The target is a bacterial DUF4382 domain-containing protein, possibly a single domain of it: MHLDFAVVSDYALVDQAGKISVLGIFQHIWVQQFPAMHPRLHLVLRLKGKRTEIGEHGVQIHLADEQGIEILGGSGQVSFAEPPAGVVDIEAAAILVFDVPFPHPGLYRFQITIDGEEKATVPITVSQVPAGGGGGGGREQQTPLN

The starting design is an antibody Fv: VH: EVQLQQSGPELVQPGASVKISCKTSGYTLTIYQMHWVKQSHGKSLEWIGGIYIGVSLTSYKQSFKDKATLTVDKSSSTAYMELNSLTSEDSAVYYCATTYMDYWGQGTLVTVSA VL: DILLTQSPAILSVSPGERVSFSCRASQSVYMLLHWFQQRINGSPRLLIEYASKLESGIPSRFSGSGSGTDFTLTINSVESEDIADYYCQQNMFFQVTFGSGTKLEIK

Computed backbone of the complex, before any changes:
Amino acid sequence: MHLDFAVVSDYALVDQAGKISVLGIFQHIWVQQFPAMHPRLHLVLRLKGKRTEIGEHGVQIHLADEQGIEILGGSGQVSFAEPPAGVVDIEAAAILVFDVPFPHPGLYRFQITIDGEEKATVPITVSQVPAGGGGGGGREQQTPLN
Amino acid sequence: EVQLQQSGPELVQPGASVKISCKTSGYTLTIYQMHWVKQSHGKSLEWIGGIYIGVSLTSYKQSFKDKATLTVDKSSSTAYMELNSLTSEDSAVYYCATTYMDYWGQGTLVTVSA
Amino acid sequence: DILLTQSPAILSVSPGERVSFSCRASQSVYMLLHWFQQRINGSPRLLIEYASKLESGIPSRFSGSGSGTDFTLTINSVESEDIADYYCQQNMFFQVTFGSGTKLEIK
């Protein structure tokens, strides 16, 4: 089992035809002050497997800062059902939505482990908007709740 | 408008299993999570677990890991919770709720008779 | 695990009084705390998201405040329809926790 890609985005969906759409892929967040949060952050994974990998697979997802301190973590199971006749490879889109706290500026990483093996790392840099009022109309991603 | 319709009340014997359904209408189940919540009579709400509907990714409260099994049927927009090895401690109302718990089912009463 | 401690267990007040419900988290949940109302024989109803954001259709007499570990739900002037149990809830990442609840009674 492997990942074709892993990204963070503003939005994602899988349509009726099984096609994935990912909107607003980013790796950098600007905030007014800390601690901050990003509501409804989409972690989008495209998983690929072989027919021999039908069944349950353990998944772990952890977010850590650059010092390795865990911000969030969780584990679960992903199940591949038997595919339709004639389908050789199995793929699935995993669209996970989190409210993510960012206690301080710096580099954060989502680490994705499947069946005990690290498969991807997705970086996010979080920075404070520069002070001084010279920031005329910057593209600022604010904490959504006051 | 999103609506969650749960299956009707269940009266079951100890040691049996029960499977509760939660059918959604009014939105696509492609990116949402379904939560399951237990409430014993006169008690607080207790989270059981959740399932990400698109890939059947599940997470359980540790105390329910061997008690509950969450599944989804995408073709019918229906989530399921199966409770096994029932005892009187499992008698409760069980709710399903969407990702942000802004929509709740009406609840399913499970009664385990001695 | 993040524990949510609600106090008091029971609030008994007269109509028109101001009441406050307390929720304390065992560790910071930032602003990721939500409030629910449950009337007798009803399903839980979301009142407030993210500590202070009032849900659509909820009367303006309800408000929320706090961040980090200490949170407050306030009803500015209690009405008889507000008789219910009130729960705080956090859902940081896959794990969800509810508080033990506070019952509101009207004298």
């Amino acid at each position: 089992m492997h990942l074709d890609f892993a990204v963070v985005s503003d939005y994602a969906l899988v349509d009726q035809a099984g096609k994935i759409s990912v909107l607003g892929i980013f790796q950098h967040i600007w905030v007014q002050q800390f601690p901050a949060m990003h509501p409804r952050l989409h972690l989008v994974l495209r998983l690929k497997g072989k027919r021999t990998e039908i069944g349950e697979h353990g998944v772990q997802i952890h977010l850590a800062d650059e010092q390795g301190i865990e911000i969030l973590g969780g584990s679960g199971q992903v199940s591949f059902a038997e595919p339709p006749a004639g389908v050789v490879d199995i793929e699935a889109a995993a669209i996970l939505v989190f409210d993510v706290p960012f206690p301080h500026p710096g580099l954060y990483r989502f680490q994705i482990t499947i069946d005990g093996e690290e498969k991807a790392t997705v970086p996010i840099t979080v920075s404070q908007v520069p002070a001084g009022g010279g920031g005329g109309g910057g593209r600022e991603q604010q904490t959504p709740l006051n | 408008e999103v609506q969650l319709q749960q299956s009707g009340p269940e009266l079951v014997q100890p040691g049996a299993s029960v499977k509760i359904s939660c059918k959604t209408s009014g939105y696509t189940l492609t990116i949402y999570q379904m939560h399951w919540v237990k409430q014993s009579h006169g008690k607080s709400l207790e989270w059981i677990g959740g399932i990400y509907i698109g890939v059947s990714l599940t997470s359980y409260k540790q105390s329910f890991k061997d008690k509950a099994t969450l599944t989804v049927d995408k073709s019918s927009s229906t989530a399921y919770m199966e409770l096994n090895s029932l005892t009187s401690e499992d008698s409760a109302v069980y709710y399903c709720a969407t990702t942000y718990m802004d929509y709740w089912g009406q609840g399913t009463l499970v009664t385990v008779s001695a | 695990d993040i524990l949510l401690t609600q106090s008091p267990a029971i609030l008994s007040v007269s109509p028109g009084e101001r009441v406050s419900f307390s929720c304390r988290a065992s560790q910071s949940v930032y602003m990721l705390l939500h409030w629910f109302q449950q009337r007798i024989n009803g399903s839980p109803r979301l009142l407030i998201e993210y500590a202070s954001k009032l849900e659509s259709g909820i009367p303006s007499r309800f408000s929320g405040s706090g961040s980090g570990t200490d949170f407050t739900l306030t009803i500015n002037s209690v009405e008889s329809e507000d008789i219910a149990d009130y729960y705080c809830q956090q859902n940081m990442f896959f794990q969800v926790t509810f508080g033990s609840g506070t019952k509101l009674e009207i004298k």

The site is a largely hydrophobic stretch of β-strands, including L72 to V78 and A93 to F98, with charged R40 and D99 in adjoining loops. Numbering is sequential along each chain. Antibody residues are marked HC (heavy chain) or LC (light chain), and unmarked residues belong to the target. At the start, CDR-H2 lies against V78 and L96, CDR-L3 covers G74 and F98, and CDR-L1 and CDR-L2 meet M37 and D99.

All structures and changes in binding described here come from computer prediction, with no laboratory measurement. Each trial builds on, and is compared with, the best design so far.

Trial 1, HC L57W with LC Y30D, is predicted to impair binding. In CDR-H2, the tryptophan reaches L45, V59 and I61 but gives up leucine's contacts with Q77 and V78. In CDR-L1, aspartate only grazes a region where tyrosine lay against P35, P101 and P103. Replacing a ring with a charge beside these prolines is a plausible cost, though either mutation could be responsible.

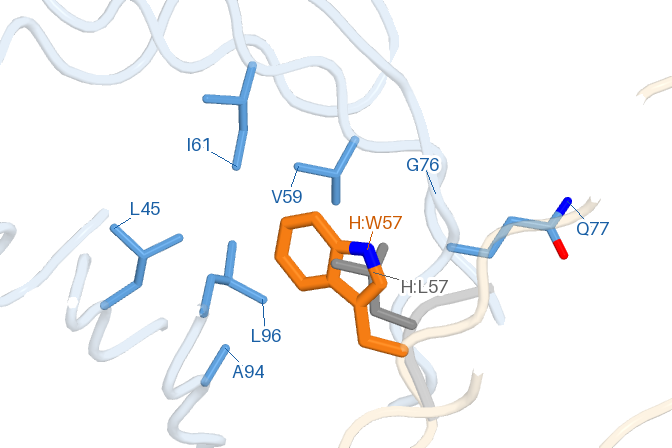
HC L57W is shown near V59, I61 and L96, with the old side chain gray, the new one orange and target residues blue. Each close-up shows one of several predicted models, with close polar atoms joined by dashes; the text goes by what most predictions agree on, which may be fewer bonds.

Trial 2, LC M31F, has a neutral predicted effect and is not kept. The CDR-L1 methionine hardly reaches M37, whereas phenylalanine rests against it. That added hydrophobic contact appears to count for little.

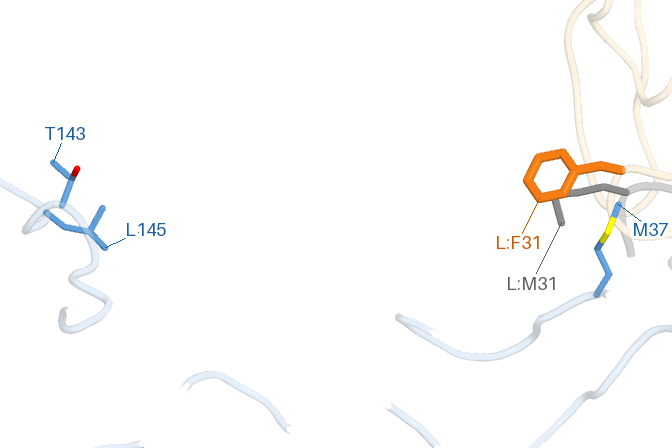
LC M31F is shown with M37, T143 and L145.

Trial 3, HC Y100K with LC Y30N, scores below the starting design. The CDR-H3 lysine forms a salt bridge with D99, replacing tyrosine's packing on R40 and V97. The asparagine loses the proline packing and merely brushes E70, I71 and P103. The new charge pair apparently cannot make up for removing both rings.

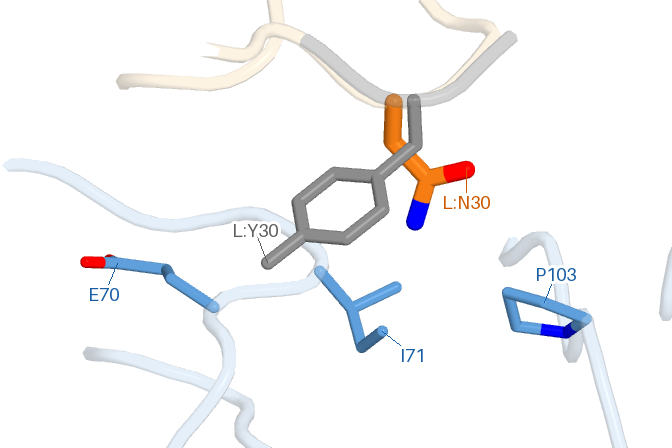
LC Y30N is shown near E70, I71 and P103, with the old binder laid onto the new pose.

Trial 4, HC Y52F with LC F93W, leaves predicted binding about level, so neither mutation is retained. HC F52 keeps the contact with L96 and adds F98. In CDR-L3, tryptophan occupies much the same hydrophobic patch as phenylalanine, reaching F110 and hydrogen bonding to the I61 backbone. Both positions stay aromatic, which may explain the tolerance.

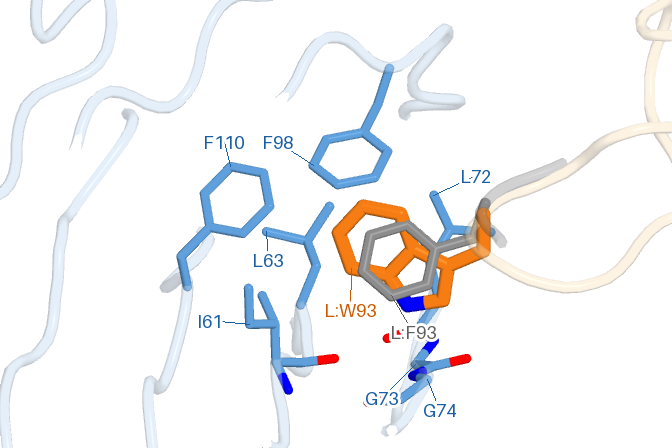
LC F93W is shown among I61, L72, G73, F98 and F110.

In trial 5, HC V55K with LC F93Y, the predicted effect is negative. The CDR-H2 valine sat against V78 and A92 to A94, a nonpolar surface with little to offer a charge, and lysine finds no stable partner. LC Y93 keeps L72 and G73 but loses I61, G74 and F98. Either loss could matter.

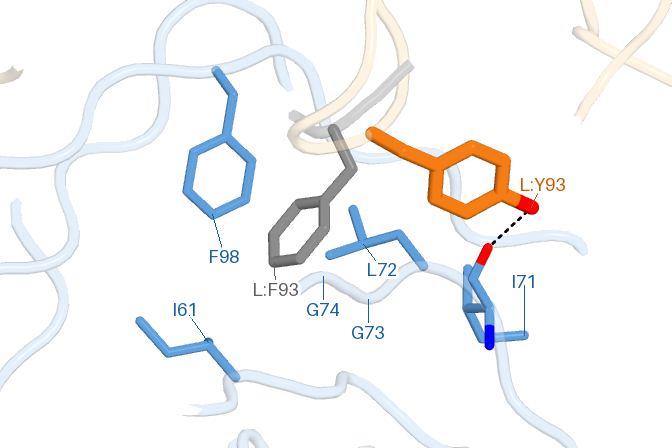
LC F93Y is shown with I61, L72, G73, G74 and F98.

Trial 6, HC T99E with LC F94L, is predicted to improve binding and becomes the best design so far. The CDR-H3 threonine had no lasting contact, while glutamate forms a salt bridge with R40. In CDR-L3, leucine stays on G74 and exchanges F98 for S75 and L96. The pose also shifts, with HC S59 hydrogen bonding to the S75 backbone and LC Y30 meeting I71. The gain could come from either side chain or from the new fit they produce together.

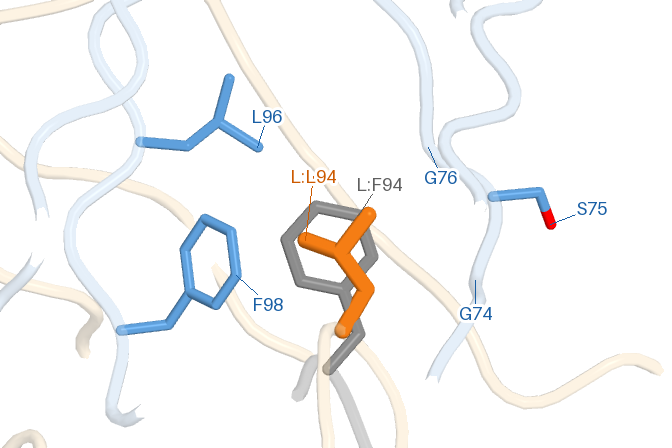
LC F94L is shown with G74, S75, L96 and F98.

Trial 7, HC Y52R with LC Y50M, scores far below the trial 6 design. Arginine only skims I95 and L96, where tyrosine packed on L96. In CDR-L2, methionine retains M37 but loses L145 and both the packing and the hydrogen bond with D99. A charge facing a hydrophobic strand and a missing hydroxyl beside an aspartate are both likely penalties.

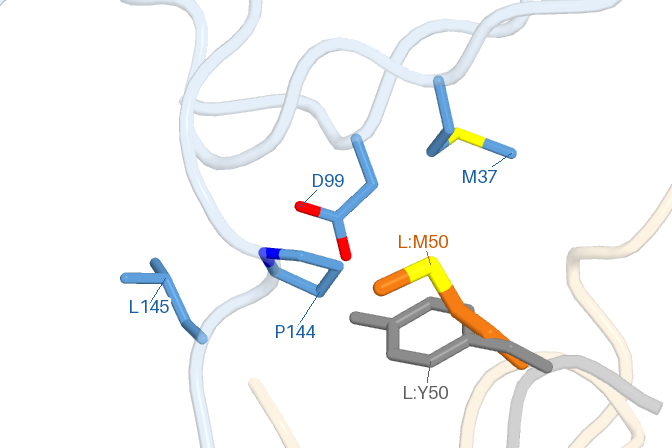
LC Y50M is shown with M37, D99 and L145.

Trial 8, LC F93L/L94Y, is predicted to weaken binding. LC L93 keeps only L72 and G73 from a patch that also included I61, G74, L96 and F98. LC Y94 reaches F98 but leaves G74, S75 and L96. Moving the ring one position along seems to fit these strands less well.

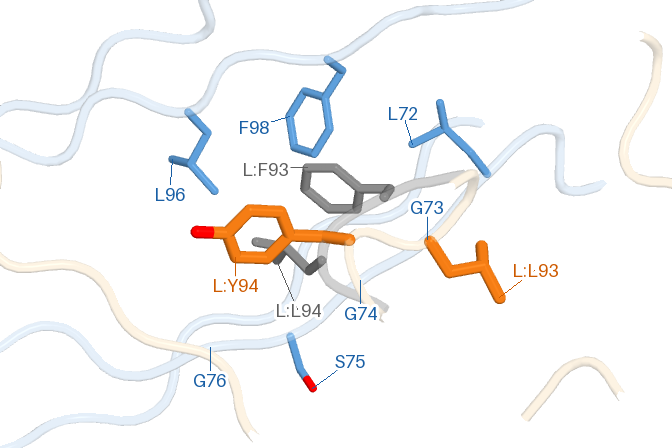
LC F93L/L94Y is shown against L72 to G76, L96 and F98.

Trial 9, HC T30S/E99Q, scores about the same as the best design so far and is set aside. In CDR-H1, serine loses threonine's hydrogen bond to Y11. Glutamine trades the R40 salt bridge for a hydrogen bond to the V97 backbone. Either the new bond compensates, or the lost ones contribute little.

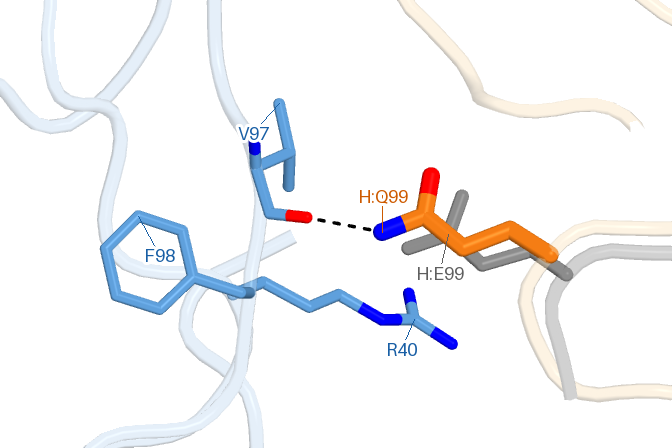
HC E99Q is shown with R40, V97 and F98.

For trial 10, HC Y100P with LC L32V, the predicted effect is negative. Proline has no hydrogen bond donor and scarcely meets R40, which tyrosine both packed against and bonded to. The shorter CDR-L1 valine touches D99 instead of P101. As in trial 3, removing HC Y100 accompanies a decline, but again alongside another mutation.

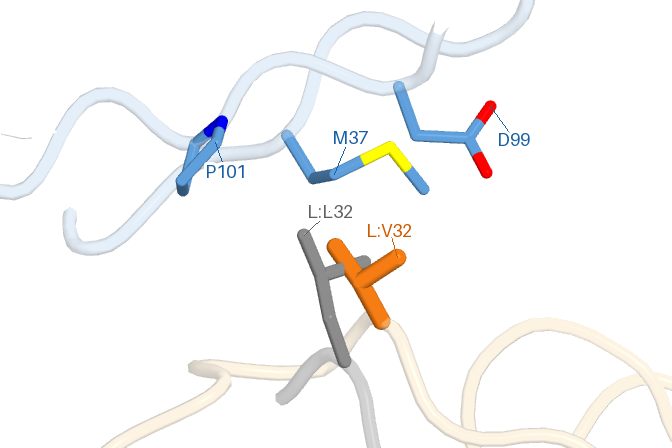
LC L32V is shown with M37, D99 and P101.

Trial 11, HC E99I, makes no appreciable difference to predicted binding and is not adopted. Isoleucine gives up the R40 salt bridge and only brushes V97. This single mutation suggests that the bridge is dispensable, and that the gain in trial 6 may owe more to LC L94 or the shifted pose.

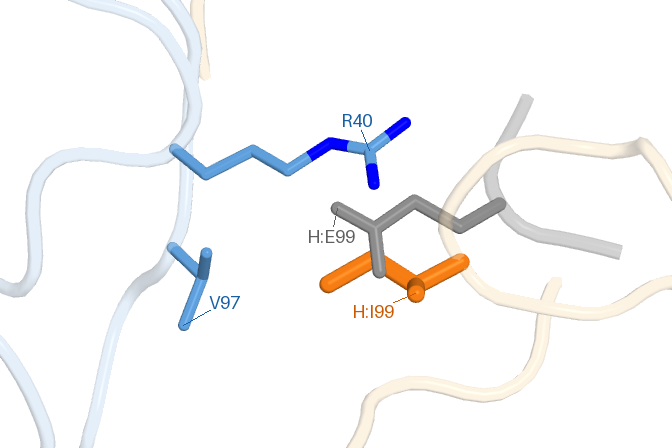
HC E99I is shown with R40 and V97.

Trial 12, HC S56G/E99L, scores level with the trial 6 design, which stays in place. In CDR-H2, glycine loses serine's backbone hydrogen bond with S79, while neighboring HC V55 gains packing on F80 and A92 and a backbone bond with A93. Leucine rests on V97 in place of the salt bridge. These exchanges may simply balance.

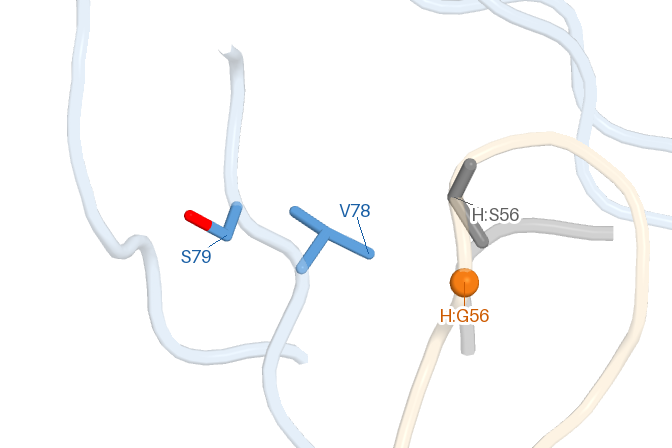
HC S56G is shown with V78 and S79.

Trial 13, HC L57F with LC F93G, is predicted to improve binding, and both mutations are carried forward. Where leucine touched only L96, phenylalanine also spans V59, G76, Q77 and A94. Glycine surrenders nearly all the packing of LC F93, but LC L94 gains a backbone hydrogen bond with G73 and contact with F98. The new ring may fill its hydrophobic patch better, and glycine may let CDR-L3 settle against the strand, but their shares cannot be separated.

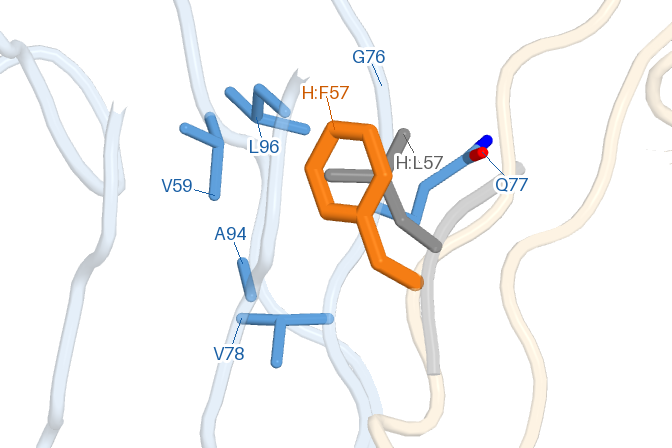
HC L57F is shown with V59, G76, Q77, A94 and L96.

Trial 14, HC S56G, scores above the trial 13 design and replaces it. Glycine drops the packing and backbone bond with S79 and just grazes Q77, so its own contacts do not explain the gain. CDR-H1 rearranges, with HC L29 meeting R40, HC T30 bonding to Y11 and HC I31 reaching I95. A more flexible CDR-H2 may allow this. The same mutation brought no gain in trial 12, so its value appears to depend on the accompanying residues.

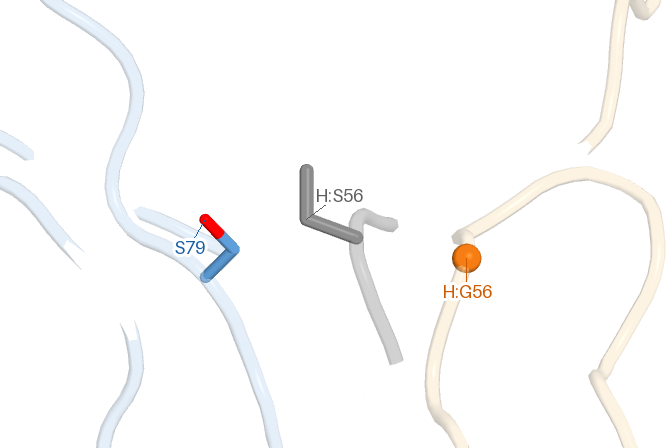
HC S56G is shown beside S79.

Trial 15, HC Y52F/S59M, is predicted to impair binding. Phenylalanine still touches V97 but loses L96 and tyrosine's hydrogen bond to the V97 backbone. Methionine cannot replace serine's bond to the S75 backbone, and the LC L94 bond with G73 also disappears. HC Y52F was tolerated in trial 4, before that tyrosine bonded to V97, so its hydroxyl may matter only in the later pose, or HC S59M may carry the cost.

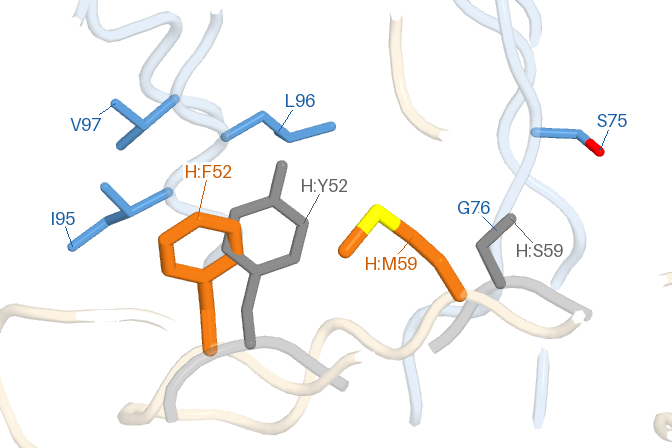
HC Y52F/S59M is shown with S75, G76, L96 and V97.

Trial 16, LC L32I/L94F, scores below the best design so far. Isoleucine keeps D99 and swaps P101 for M37. Phenylalanine adds I61 and L96 but loses the backbone bond with G73, while CDR-H1 loses contacts with R40. The larger ring may displace the loop, although the isoleucine could also contribute.

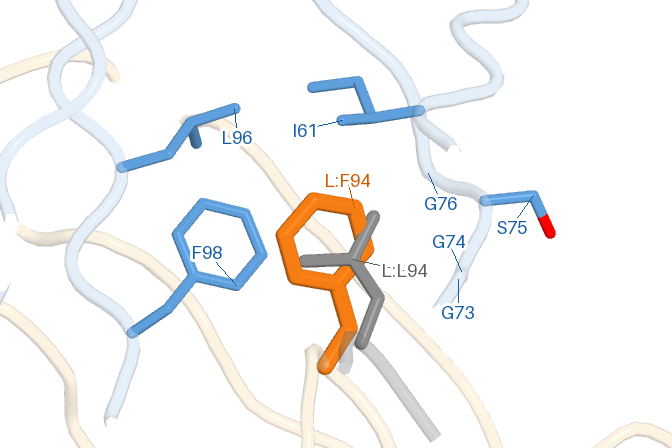
LC L94F is shown with I61, G73, G74, L96 and F98.

The overall best is the trial 14 design, which carries HC S56G/L57F/T99E and LC F93G/F94L and scores far above the start, with a confidently predicted interface: VH: EVQLQQSGPELVQPGASVKISCKTSGYTLTIYQMHWVKQSHGKSLEWIGGIYIGVGFTSYKQSFKDKATLTVDKSSSTAYMELNSLTSEDSAVYYCATEYMDYWGQGTLVTVSA VL: DILLTQSPAILSVSPGERVSFSCRASQSVYMLLHWFQQRINGSPRLLIEYASKLESGIPSRFSGSGSGTDFTLTINSVESEDIADYYCQQNMGLQVTFGSGTKLEIK

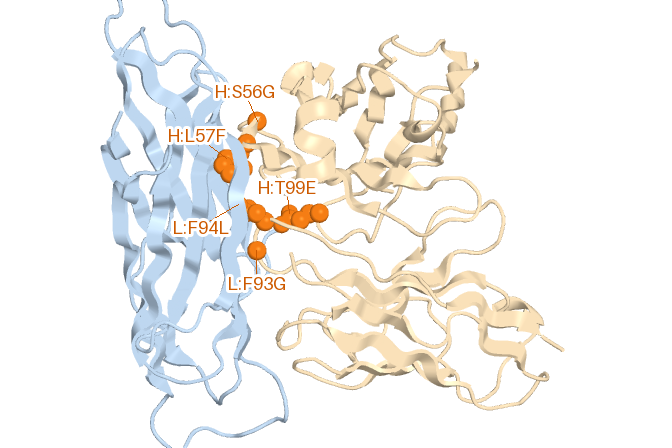
The final complex is shown with the target pale blue, the binder pale orange and the side chains that differ from the start as orange spheres.

The predictions favor a binder that covers the hydrophobic strands and hydrogen bonds to their backbone. In CDR-H2, that means phenylalanine at HC 57 over V59 and L96, glycine beside it at HC 56, and a nonpolar HC 55. HC Y52, HC T58 and HC S59 bond to the backbone at V97, Q77 and S75. In CDR-L3, the favored pairing is LC G93 with LC L94, which lies along G73 to S75 and touches F98.

Around this core, the predictions favor keeping tyrosines at LC 30 by the prolines, LC 50 at D99 and HC 100 at R40, along with leucine at LC 32. HC 99 accepts charged, polar or aliphatic side chains. Designs fare worse with positive charges at HC 52 or HC 55, small polar residues at LC 30, or a ring introduced at LC 94. Most of these preferences rest on paired mutations, so they are firmer for the combinations than for any single position.